Biochemist: The target is an acyltransferase from Hymenobacteraceae: MKIIEPATTEQFEQYYRLRYQALREPWGQPEGSERLDDDASAIHAMLMNDAGEAVGVCRLHLNTLQEGQLRLMGIRKDQQGKQLGNKLIRYLEERARALGAERMTLEARDYAVNFYRRNGYEVVEKTYLLFGSIQHYRMAKQL

The starting antibody Fv, numbered sequentially along each chain, is: VH: EVTLKESGPALVKPTQTLTLTCTFSGFSLSTSARYVGWIRQPPGKALEWLANIYLYFENKYNPSLKNRLTISKDTSKNQVVLTMTNMDPVDTATYYCARGISHILDVWGQGTMVTVSS VL: DIQMTQSPSSLSASVGDRVTITCLASEDIDNKLAWYQQKPGKAPKLLIYAASTLLSGVPSRFSGSGSGTDYTLTISSLQPEDFATYYCQQSNKTPWTFGGGTKVEIK

Co-folded model of the target and the binder:
């Protein structure tokens, strides 16, 4: 498996399809809800299997020149539980370091908090409820 | 050191097409998460955002100027080109290019004044 | 489009005064708010981004605050070089939009 940053129309189609399927479709959200206006100014990472299929996605943007934020981590359902999210986190943390970031933050869905803890993140506060049902927590890590 | 410089005509007649070039150094669009924005300012008036150009994403344009703006890039030359059609005296302004990262336009060019008159 | 309403449009102040400039957004902009200083004939210079973060090299007398729709730029002790026009700008949604500016003049 390898990580790429999407660059072609076909790669972005795979990227957004997985984001939708993992993070929007299970909660009945419409097609297009997986696209954010600020995606154009963020770094996107896509984990590819040897067959050229996307199995994981995540994005990074800078809240400040010193603080990066991970968002929209999604792992393909048949690939969950295989530690693949760790690869995306490590990749994007190195990208953030190269941009000068000194810390990372994210908004973890309640069921993912322990996953991010195992990656060195700590809960800072309880934040918001997505789609009326998904509790989120702000987590942070020093780089 | 990051610098940007706008170049192009100082005077354009109504209905003509304006072409401006932004030449920059100290960064590259081939480094993801960097982009170039264009902003203008009519004399004595507020700033107006025109467009952003990205390495891999569709360009973003101010919808009030849609169909008049085209933005292109030559990443090997560190240049971005803005084209604006059907110029009118109300388009008289100083035009700036600026480097973007995330939600920030952190370094601006000096600007170039473009006057549109018959 | 997100409208940015900046006030006052101008003010007169003396060296050493505390100056406060406000910026109201027509909807929540999630702290994606920048403040620029512009002197006549010069390009704008970024002072503050992400509502409250000073750009490196900007004097500590400048500060930004606010959230949601209401944002404030404060100059704690006005200096001669601070007489300029100040603009706020949102970058939450395209088209990115600027406030109308606040001209700070010597009293």
């Amino acid at each position: 498996m390898k990580i790429i940053e999407p660059a072609t129309t076909e790669q972005f189609e795979q990227y957004y399809r997985l984001r939708y399927q993992a993070l929007r479709e299970p909660w009945g959200q419409p097609e297009g809800s997986e696209r954010l206006d600020d995606d154009a100014s963020a770094i996107h990472a896509m984990l590819m299997n040897d067959a050229g299929e996307a199995v994981g996605v995540c994005r990074l943007h800078l809240n400040t020149l010193q603080e990066g934020q991970l968002r929209l981590m999604g792992i393909r359902k048949d690939q969950q539980g295989k530690q693949l999210g760790n690869k995306l986190i490590r990749y994007l943390e190195e990208r953030a370091r190269a941009l000068g970031a000194e810390r990372m933050t994210l908004e973890a869905r309640d069921y993912a908090v322990n996953f991010y803890r195992r990656n060195g993140y700590e809960v800072v506060e309880k934040t918001y409820l997505l789609f009326g049902s998904i509790q989120h927590y702000r987590m942070a890590k020093q780089l | 050191e990051v610098t940007l410089k706008e170049s192009g005509p100082a005077l354009v007649k109504p209905t003509q097409t304006l072409t401006l070039t932004c030449t920059f150094s100290g960064f590259s669009l081939s480094t993801s998460a960097r982009y170039v924005g264009w902003i203008r300012q009519p004399p004595g008036k507020a700033l107006e955002w025109l467009a952003n150009i990205y390495l891999y994403f569709e360009n973003k344009y101010n919808p009030s100027l849609k169909n008049r703006l085209t933005i292109s890039k030559d990443t090997s030359k560190n240049q971005v080109v803005l084209t604006m059609t059907n110029m009118d005296p109300v388009d008289t302004a100083t035009y700036y290019c600026a480097r973007g990262i995330s939600h920030i336009l952190d370094v601006w060019g000096q600007g170039t004044m473009v006057t549109v008159s018959s | 489009d997100i409208q940015m309403t900046q006030s006052p449009s101008s003010l007169s102040a003396s060296v050493g005064d505390r100056v406060t400039i406000t910026c109201l957004a027509s909807e929540d902009i999630d702290n994606k708010l920048a403040w620029y200083q512009q002197k006549p004939g010069k390009a704008p210079k970024l002072l503050i981004y992400a509502a409250s973060t000073l750009l490196s090299g900007v004097p500590s007398r400048f500060s930004g605050s606010g959230s949601g729709t209401d944002y404030t730029l404060t100059i704690s002790s006005l200096q001669p070089e601070d007489f300029a026009t100040y603009y706020c700008q949102q970058s939450n949604k395209t088209p990115w939009t600027f406030g109308g500016g606040t001209k700070v003049e010597i009293k």

Structural biologist: All structures and binding changes here are computed predictions, not laboratory measurements.

Biochemist: What does heavy-chain S32F/H103P with light-chain N92Y do?

Structural biologist: Computed binding goes down. Heavy-chain Ser32 hydrogen-bonds to target Glu5 and Arg95, and heavy-chain His103 to target Asp38. Neither new side chain can make those bonds, and the phenylalanine's packing against target Leu99 apparently fails to compensate. Light-chain Tyr92 finds no lasting partner.

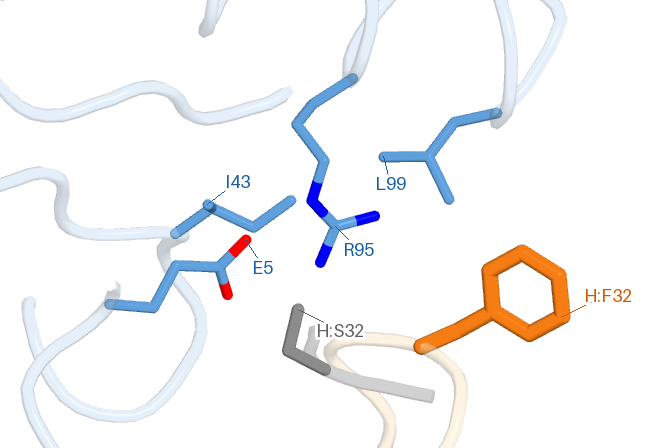
Heavy-chain S32F near target Glu5, Arg95 and Leu99, with the old side chain gray, the new orange and target residues blue. Throughout, dashed lines are the polar contacts of just the one model drawn; some don't hold up in repeat predictions, and the text doesn't count them.

Biochemist: And heavy-chain Y54H/K60E?

Structural biologist: It is predicted to impair binding severely. Heavy-chain Tyr54 normally rests against target Ala40 and Ser41, while heavy-chain Lys60 forms a salt bridge with target Asp37. Glutamate could repel that aspartate, but the variant cannot be placed reliably.

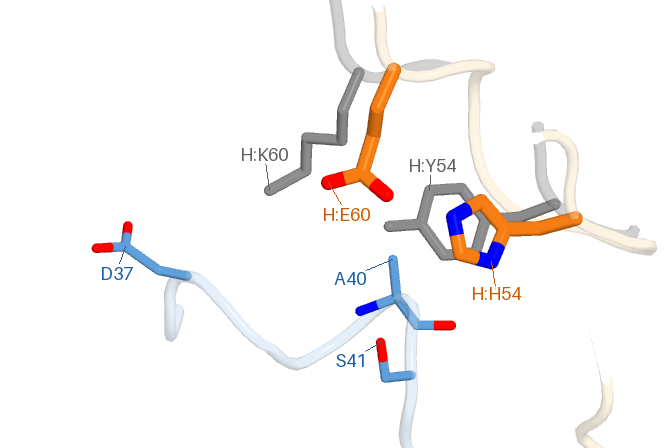
Heavy-chain Y54H/K60E near target Asp37, Ala40 and Ser41.

Biochemist: What about heavy-chain S32Q/Y35L/F57I?

Structural biologist: Computed binding falls sharply. The replacements remove the hydrogen-bonding serine and two rings, one against target Ser41, the other against target Phe12, Asp39, Ala40 and His44. The new arrangement is too uncertain to interpret.

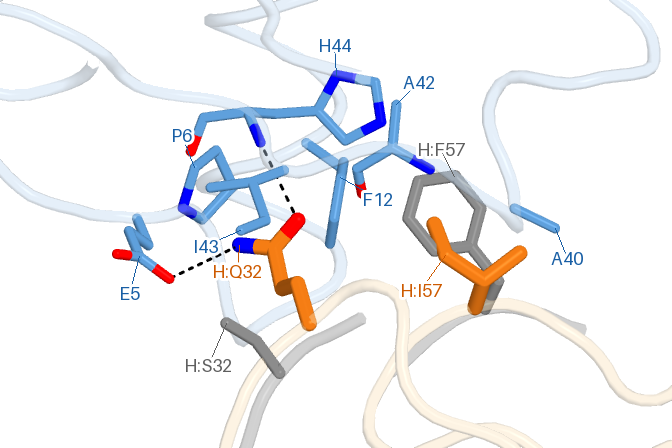
Heavy-chain S32Q/F57I near target Glu5, Phe12 and His44.

Biochemist: How does heavy-chain S32T/Y54W fare?

Structural biologist: Computed binding drops steeply. The tryptophan adds hydrogen bonds to target Ser41 and the Ala40 backbone, but threonine only grazes target Glu5 and Arg95, and heavy-chain Ser102 loses its backbone bond to target Ser41. Keeping a hydroxyl does not guarantee keeping its bonds.

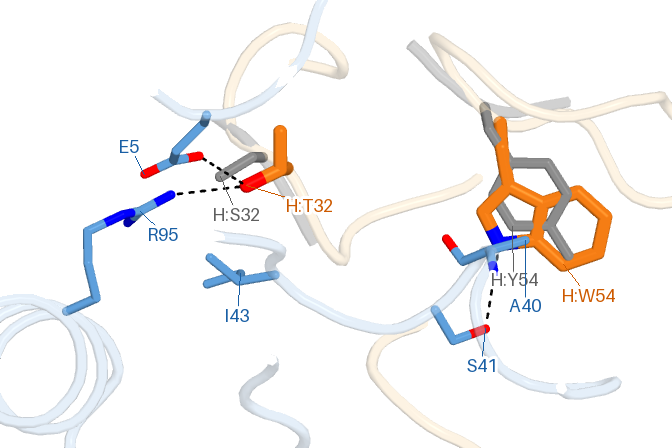
Heavy-chain S32T/Y54W near target Glu5, Ala40, Ser41 and Arg95.

Biochemist: And heavy-chain S32F/F57A?

Structural biologist: This variant is predicted to impair binding. Heavy-chain Phe32 trades hydrogen bonds for packing against target Ala98 and Leu99, while the small heavy-chain Ala57 reaches only target Ala40.

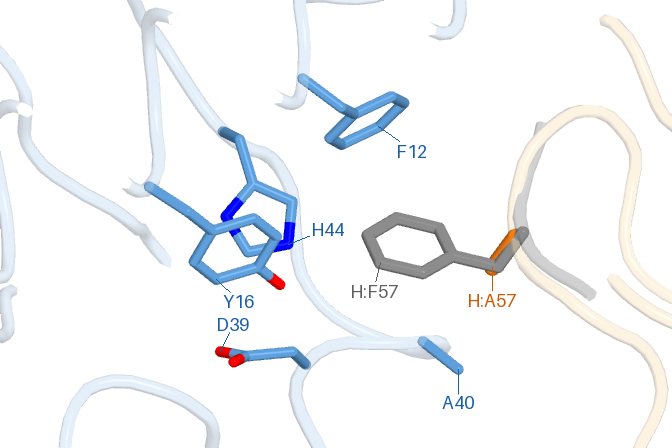
Heavy-chain F57A near target Phe12, Ala40 and His44.

Biochemist: What happens with heavy-chain R34Y/Y56N/F57D?

Structural biologist: Computed binding is about unchanged, so the starting design remains the incumbent. The aspartate loses the old ring's contacts, and the asparagine keeps target Phe12 but not Ala7. Gains may offset this: heavy-chain Tyr34 lies against target Leu99, and heavy-chain Glu58 forms a salt bridge with target Arg35.

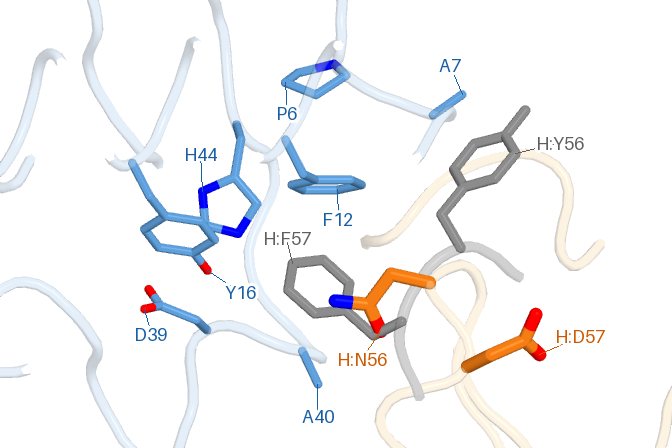
Heavy-chain Y56N/F57D near target Ala7, Phe12 and His44.

Biochemist: And heavy-chain S32A/Y56F/K60E?

Structural biologist: Computed binding goes far down, and no trustworthy pose emerges. The side chains that bonded to target Glu5, Arg95 and Asp37 are gone. Both variants carrying this charge reversal fare badly, though neither isolates it.

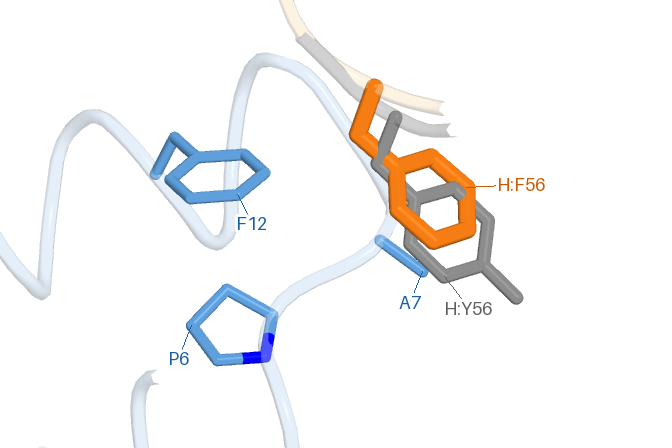
Heavy-chain Y56F near target Pro6, Ala7 and Phe12.

Biochemist: What about heavy-chain T31I/Y56N with light-chain Y49H?

Structural biologist: Computed binding goes up greatly, making this the incumbent. Heavy-chain residue 31, previously unengaged, now bonds through its backbone to target Arg95. The asparagine retains target Ala7 and Phe12, and the histidine retains target Thr64 and Leu65. Heavy-chain Ile101 gains packing against target Leu99, and heavy-chain Ile104 against target Thr64, although heavy-chain Ser32 loses its bonds. Smaller replacements for the tyrosines may let the loops settle, but no single change can be credited.

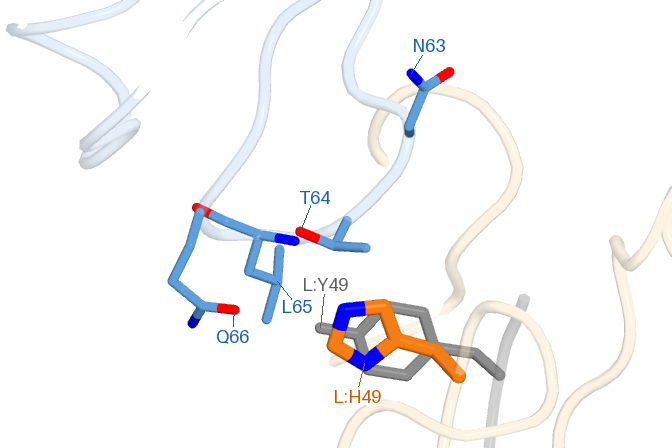
Light-chain Y49H near target Thr64 and Leu65.

Biochemist: How does heavy-chain I31F/S32F with light-chain H49Y compare?

Structural biologist: It is predicted to impair binding greatly. Both phenylalanines merely brush the target, and the backbone bond to target Arg95 disappears. The tyrosine keeps the histidine's contacts, but heavy-chain Ile101 and Ile104 lose their added packing.

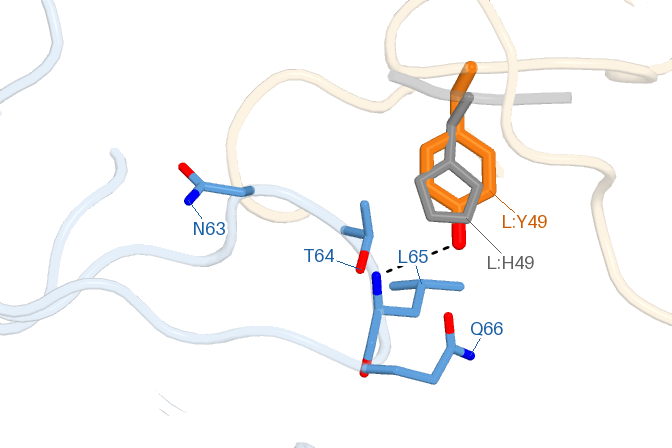
Light-chain H49Y near target Thr64 and Leu65.

Biochemist: And heavy-chain N56Y/H103P with light-chain H49Y?

Structural biologist: Computed binding falls a long way. Heavy-chain residue 56 keeps its partners, but proline gives up the hydrogen bond to target Asp38. Light-chain Tyr49 stops packing against target Leu65, and the same two isoleucine contacts vanish.

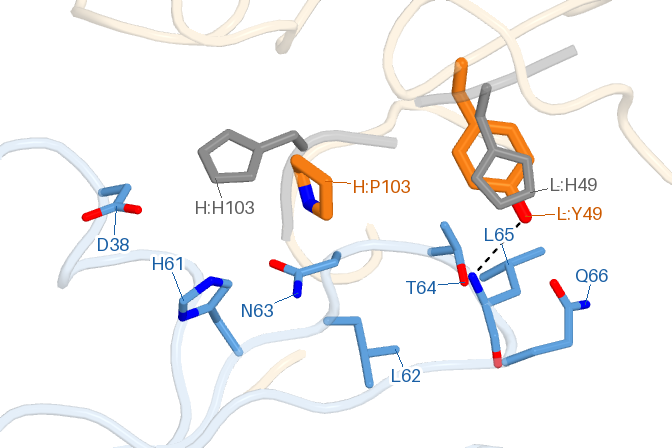
Light-chain H49Y and heavy-chain H103P near target Asp38, Leu62 and Leu65.

Biochemist: What does heavy-chain I101Y/S102F with light-chain T53A do?

Structural biologist: Computed binding goes down. Both rings touch more of the target, and the alanine still meets target Thr64. However, heavy-chain Ser102's hydrogen bond to the target Leu62 backbone is lost, as is heavy-chain Ile104's contact with target Thor64. Extra bulk seems a poor exchange here.

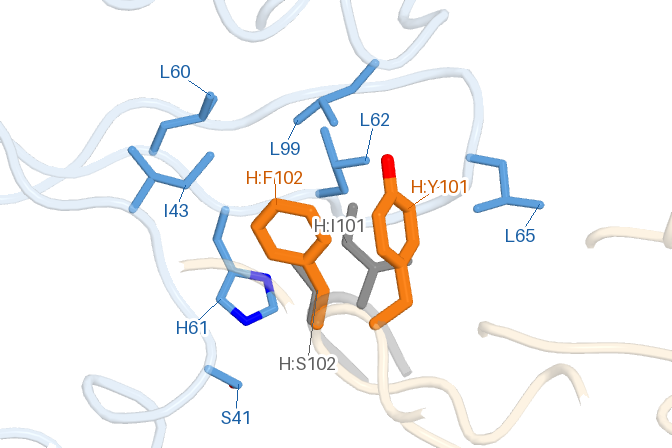
Heavy-chain I101Y/S102F near target Ile43, Leu62, Leu65 and Leu99.

Biochemist: And heavy-chain F57D with light-chain H49Y?

Structural biologist: A large drop in computed binding follows. Aspartate loses the ring's packing, plausibly suiting neither target Phe12 nor the acidic target Asp39. The tyrosine preserves local contacts, yet heavy-chain Ile101 and Ile104 again let go of target Leu99 and Thr64.

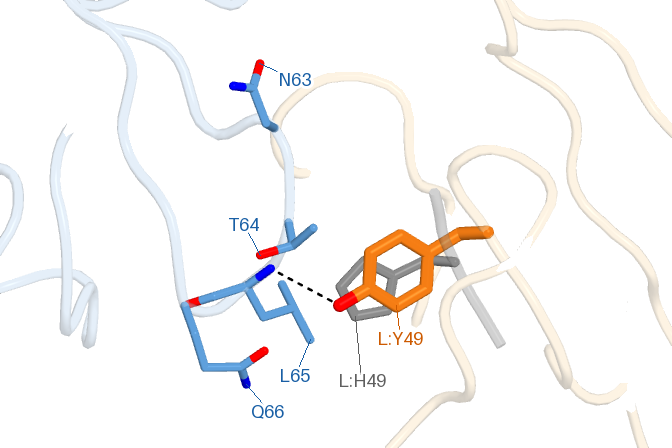
Light-chain H49Y beside target Asn63 through Gln66.

Biochemist: What about heavy-chain A33G/L105I?

Structural biologist: It is predicted to improve binding and becomes the incumbent. Glycine gives up most of alanine's contact with target Ile43, but neighboring heavy-chain Ser32 regains hydrogen bonds to target Glu5 and Arg95, perhaps through added backbone freedom. Heavy-chain residue 105 has no stable target contact before or after.

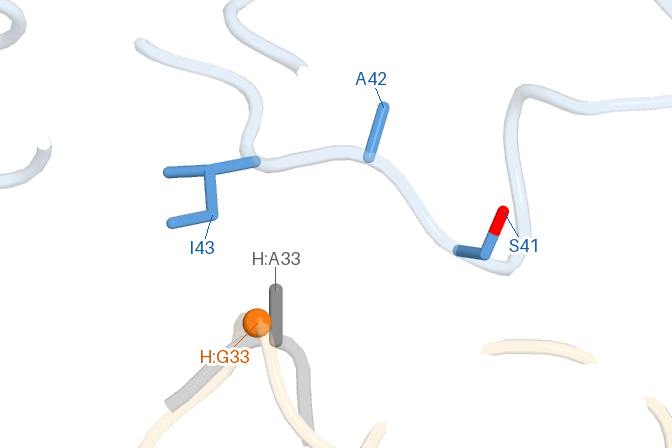
Heavy-chain A33G near target Ser41, Ala42 and Ile43.

Biochemist: And heavy-chain R34Y with light-chain L55Y/W96F?

Structural biologist: Computed binding goes up, giving a new incumbent. Glancing contacts become packing, with heavy-chain Tyr34 against target Leu99 and light-chain Tyr55 against target Leu65. Broad rings plausibly suit these leucines, outweighing heavy-chain Lys60's lost salt bridge. Contacts reveal no role for light-chain residue 96.

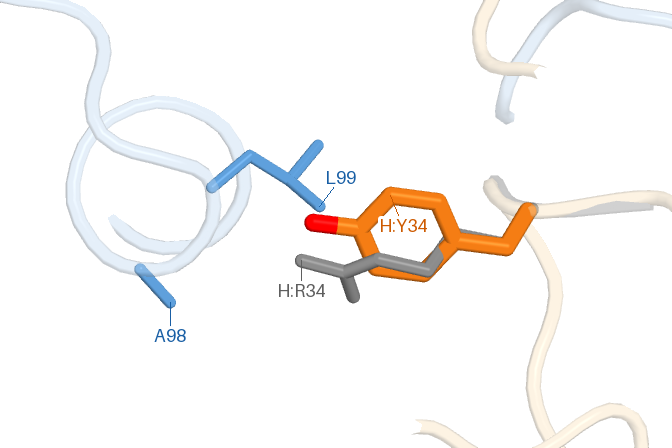
Heavy-chain R34Y near target Ala98 and Leu99.

Biochemist: How does heavy-chain G33L/I104F fare?

Structural biologist: This pair is predicted to impair binding. Leucine reaches a patch including target Ile43, Leu62 and Leu99, but heavy-chain Ser32 exchanges its bonds to target Glu5 and Arg95 for one to the target Ala42 backbone. Phenylalanine also loses isoleucine's packing against target Thr64 and Leu65.

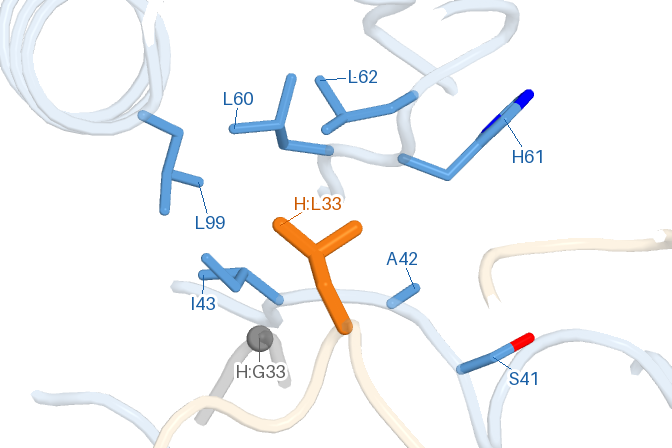
Heavy-chain G33L near target Ile43, Leu62 and Leu99.

Biochemist: And heavy-chain Y34R with light-chain H49Y?

Structural biologist: Computed binding goes down. Both positions keep their partners, so local contacts do not explain it. Elsewhere, heavy-chain Phe57 loses target His44 and heavy-chain Lys60 loses the target Asp37 backbone, although light-chain Lys32 gains a salt bridge to target Asp38.

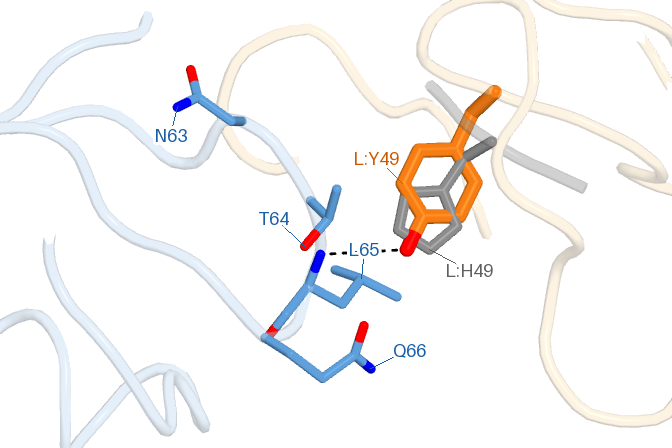
Light-chain H49Y near target Thr64, Leu65 and Gln66.

Biochemist: Which design comes out best?

Structural biologist: The incumbent, carrying heavy-chain T31I/A33G/R34Y/Y56N/L105I and light-chain Y49H/L55Y/W96F, has a confidently modelled interface and computed binding far above the start: VH: EVTLKESGPALVKPTQTLTLTCTFSGFSLSISGYYVGWIRQPPGKALEWLANIYLNFENKYNPSLKNRLTISKDTSKNQVVLTMTNMDPVDTATYYCARGISHIIDVWGQGTMVTVSS VL: DIQMTQSPSSLSASVGDRVTITCLASEDIDNKLAWYQQKPGKAPKLLIHAASTLYSGVPSRFSGSGSGTDYTLTISSLQPEDFATYYCQQSNKTPFTFGGGTKVEIK

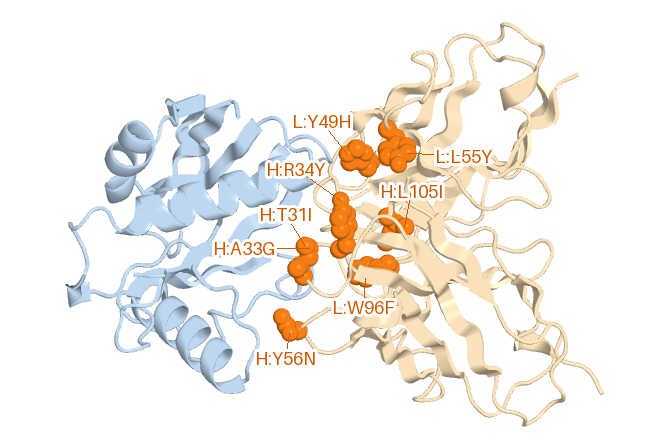
The final complex, with the target pale blue, the binder pale orange and side chains differing from the start as orange spheres.

Biochemist: What does this target want from a binder?

Structural biologist: The predictions favor covering its leucines while preserving nearby hydrogen bonds, though no replacement appears alone. Heavy-chain Tyr34, Ile101 and Ile104 and light-chain Tyr55 supply nonpolar surface for target Leu62, Leu65 and Leu99. Beside target Thr64 and Leu65, light-chain His49 is favored: every variant restoring tyrosine lowers computed binding. Heavy-chain Tyr35, Tyr54 and Phe57 lay rings across target Ser41, Ala40 and Phe12, although one variant tolerates losing the phenylalanine.

The favored polar pairs are heavy-chain Ser32 with target Glu5 and Arg95, heavy-chain Lys60 with the target Asp37 backbone, heavy-chain Ser102 with the target Leu62 backbone, and heavy-chain His103 with target Asp38. On the heavy chain, the predictions argue against bulk at 32, 33 and 102, glutamate at 60 and proline at 103. Added packing that displaces these hydrogen bonds tends to lower computed binding.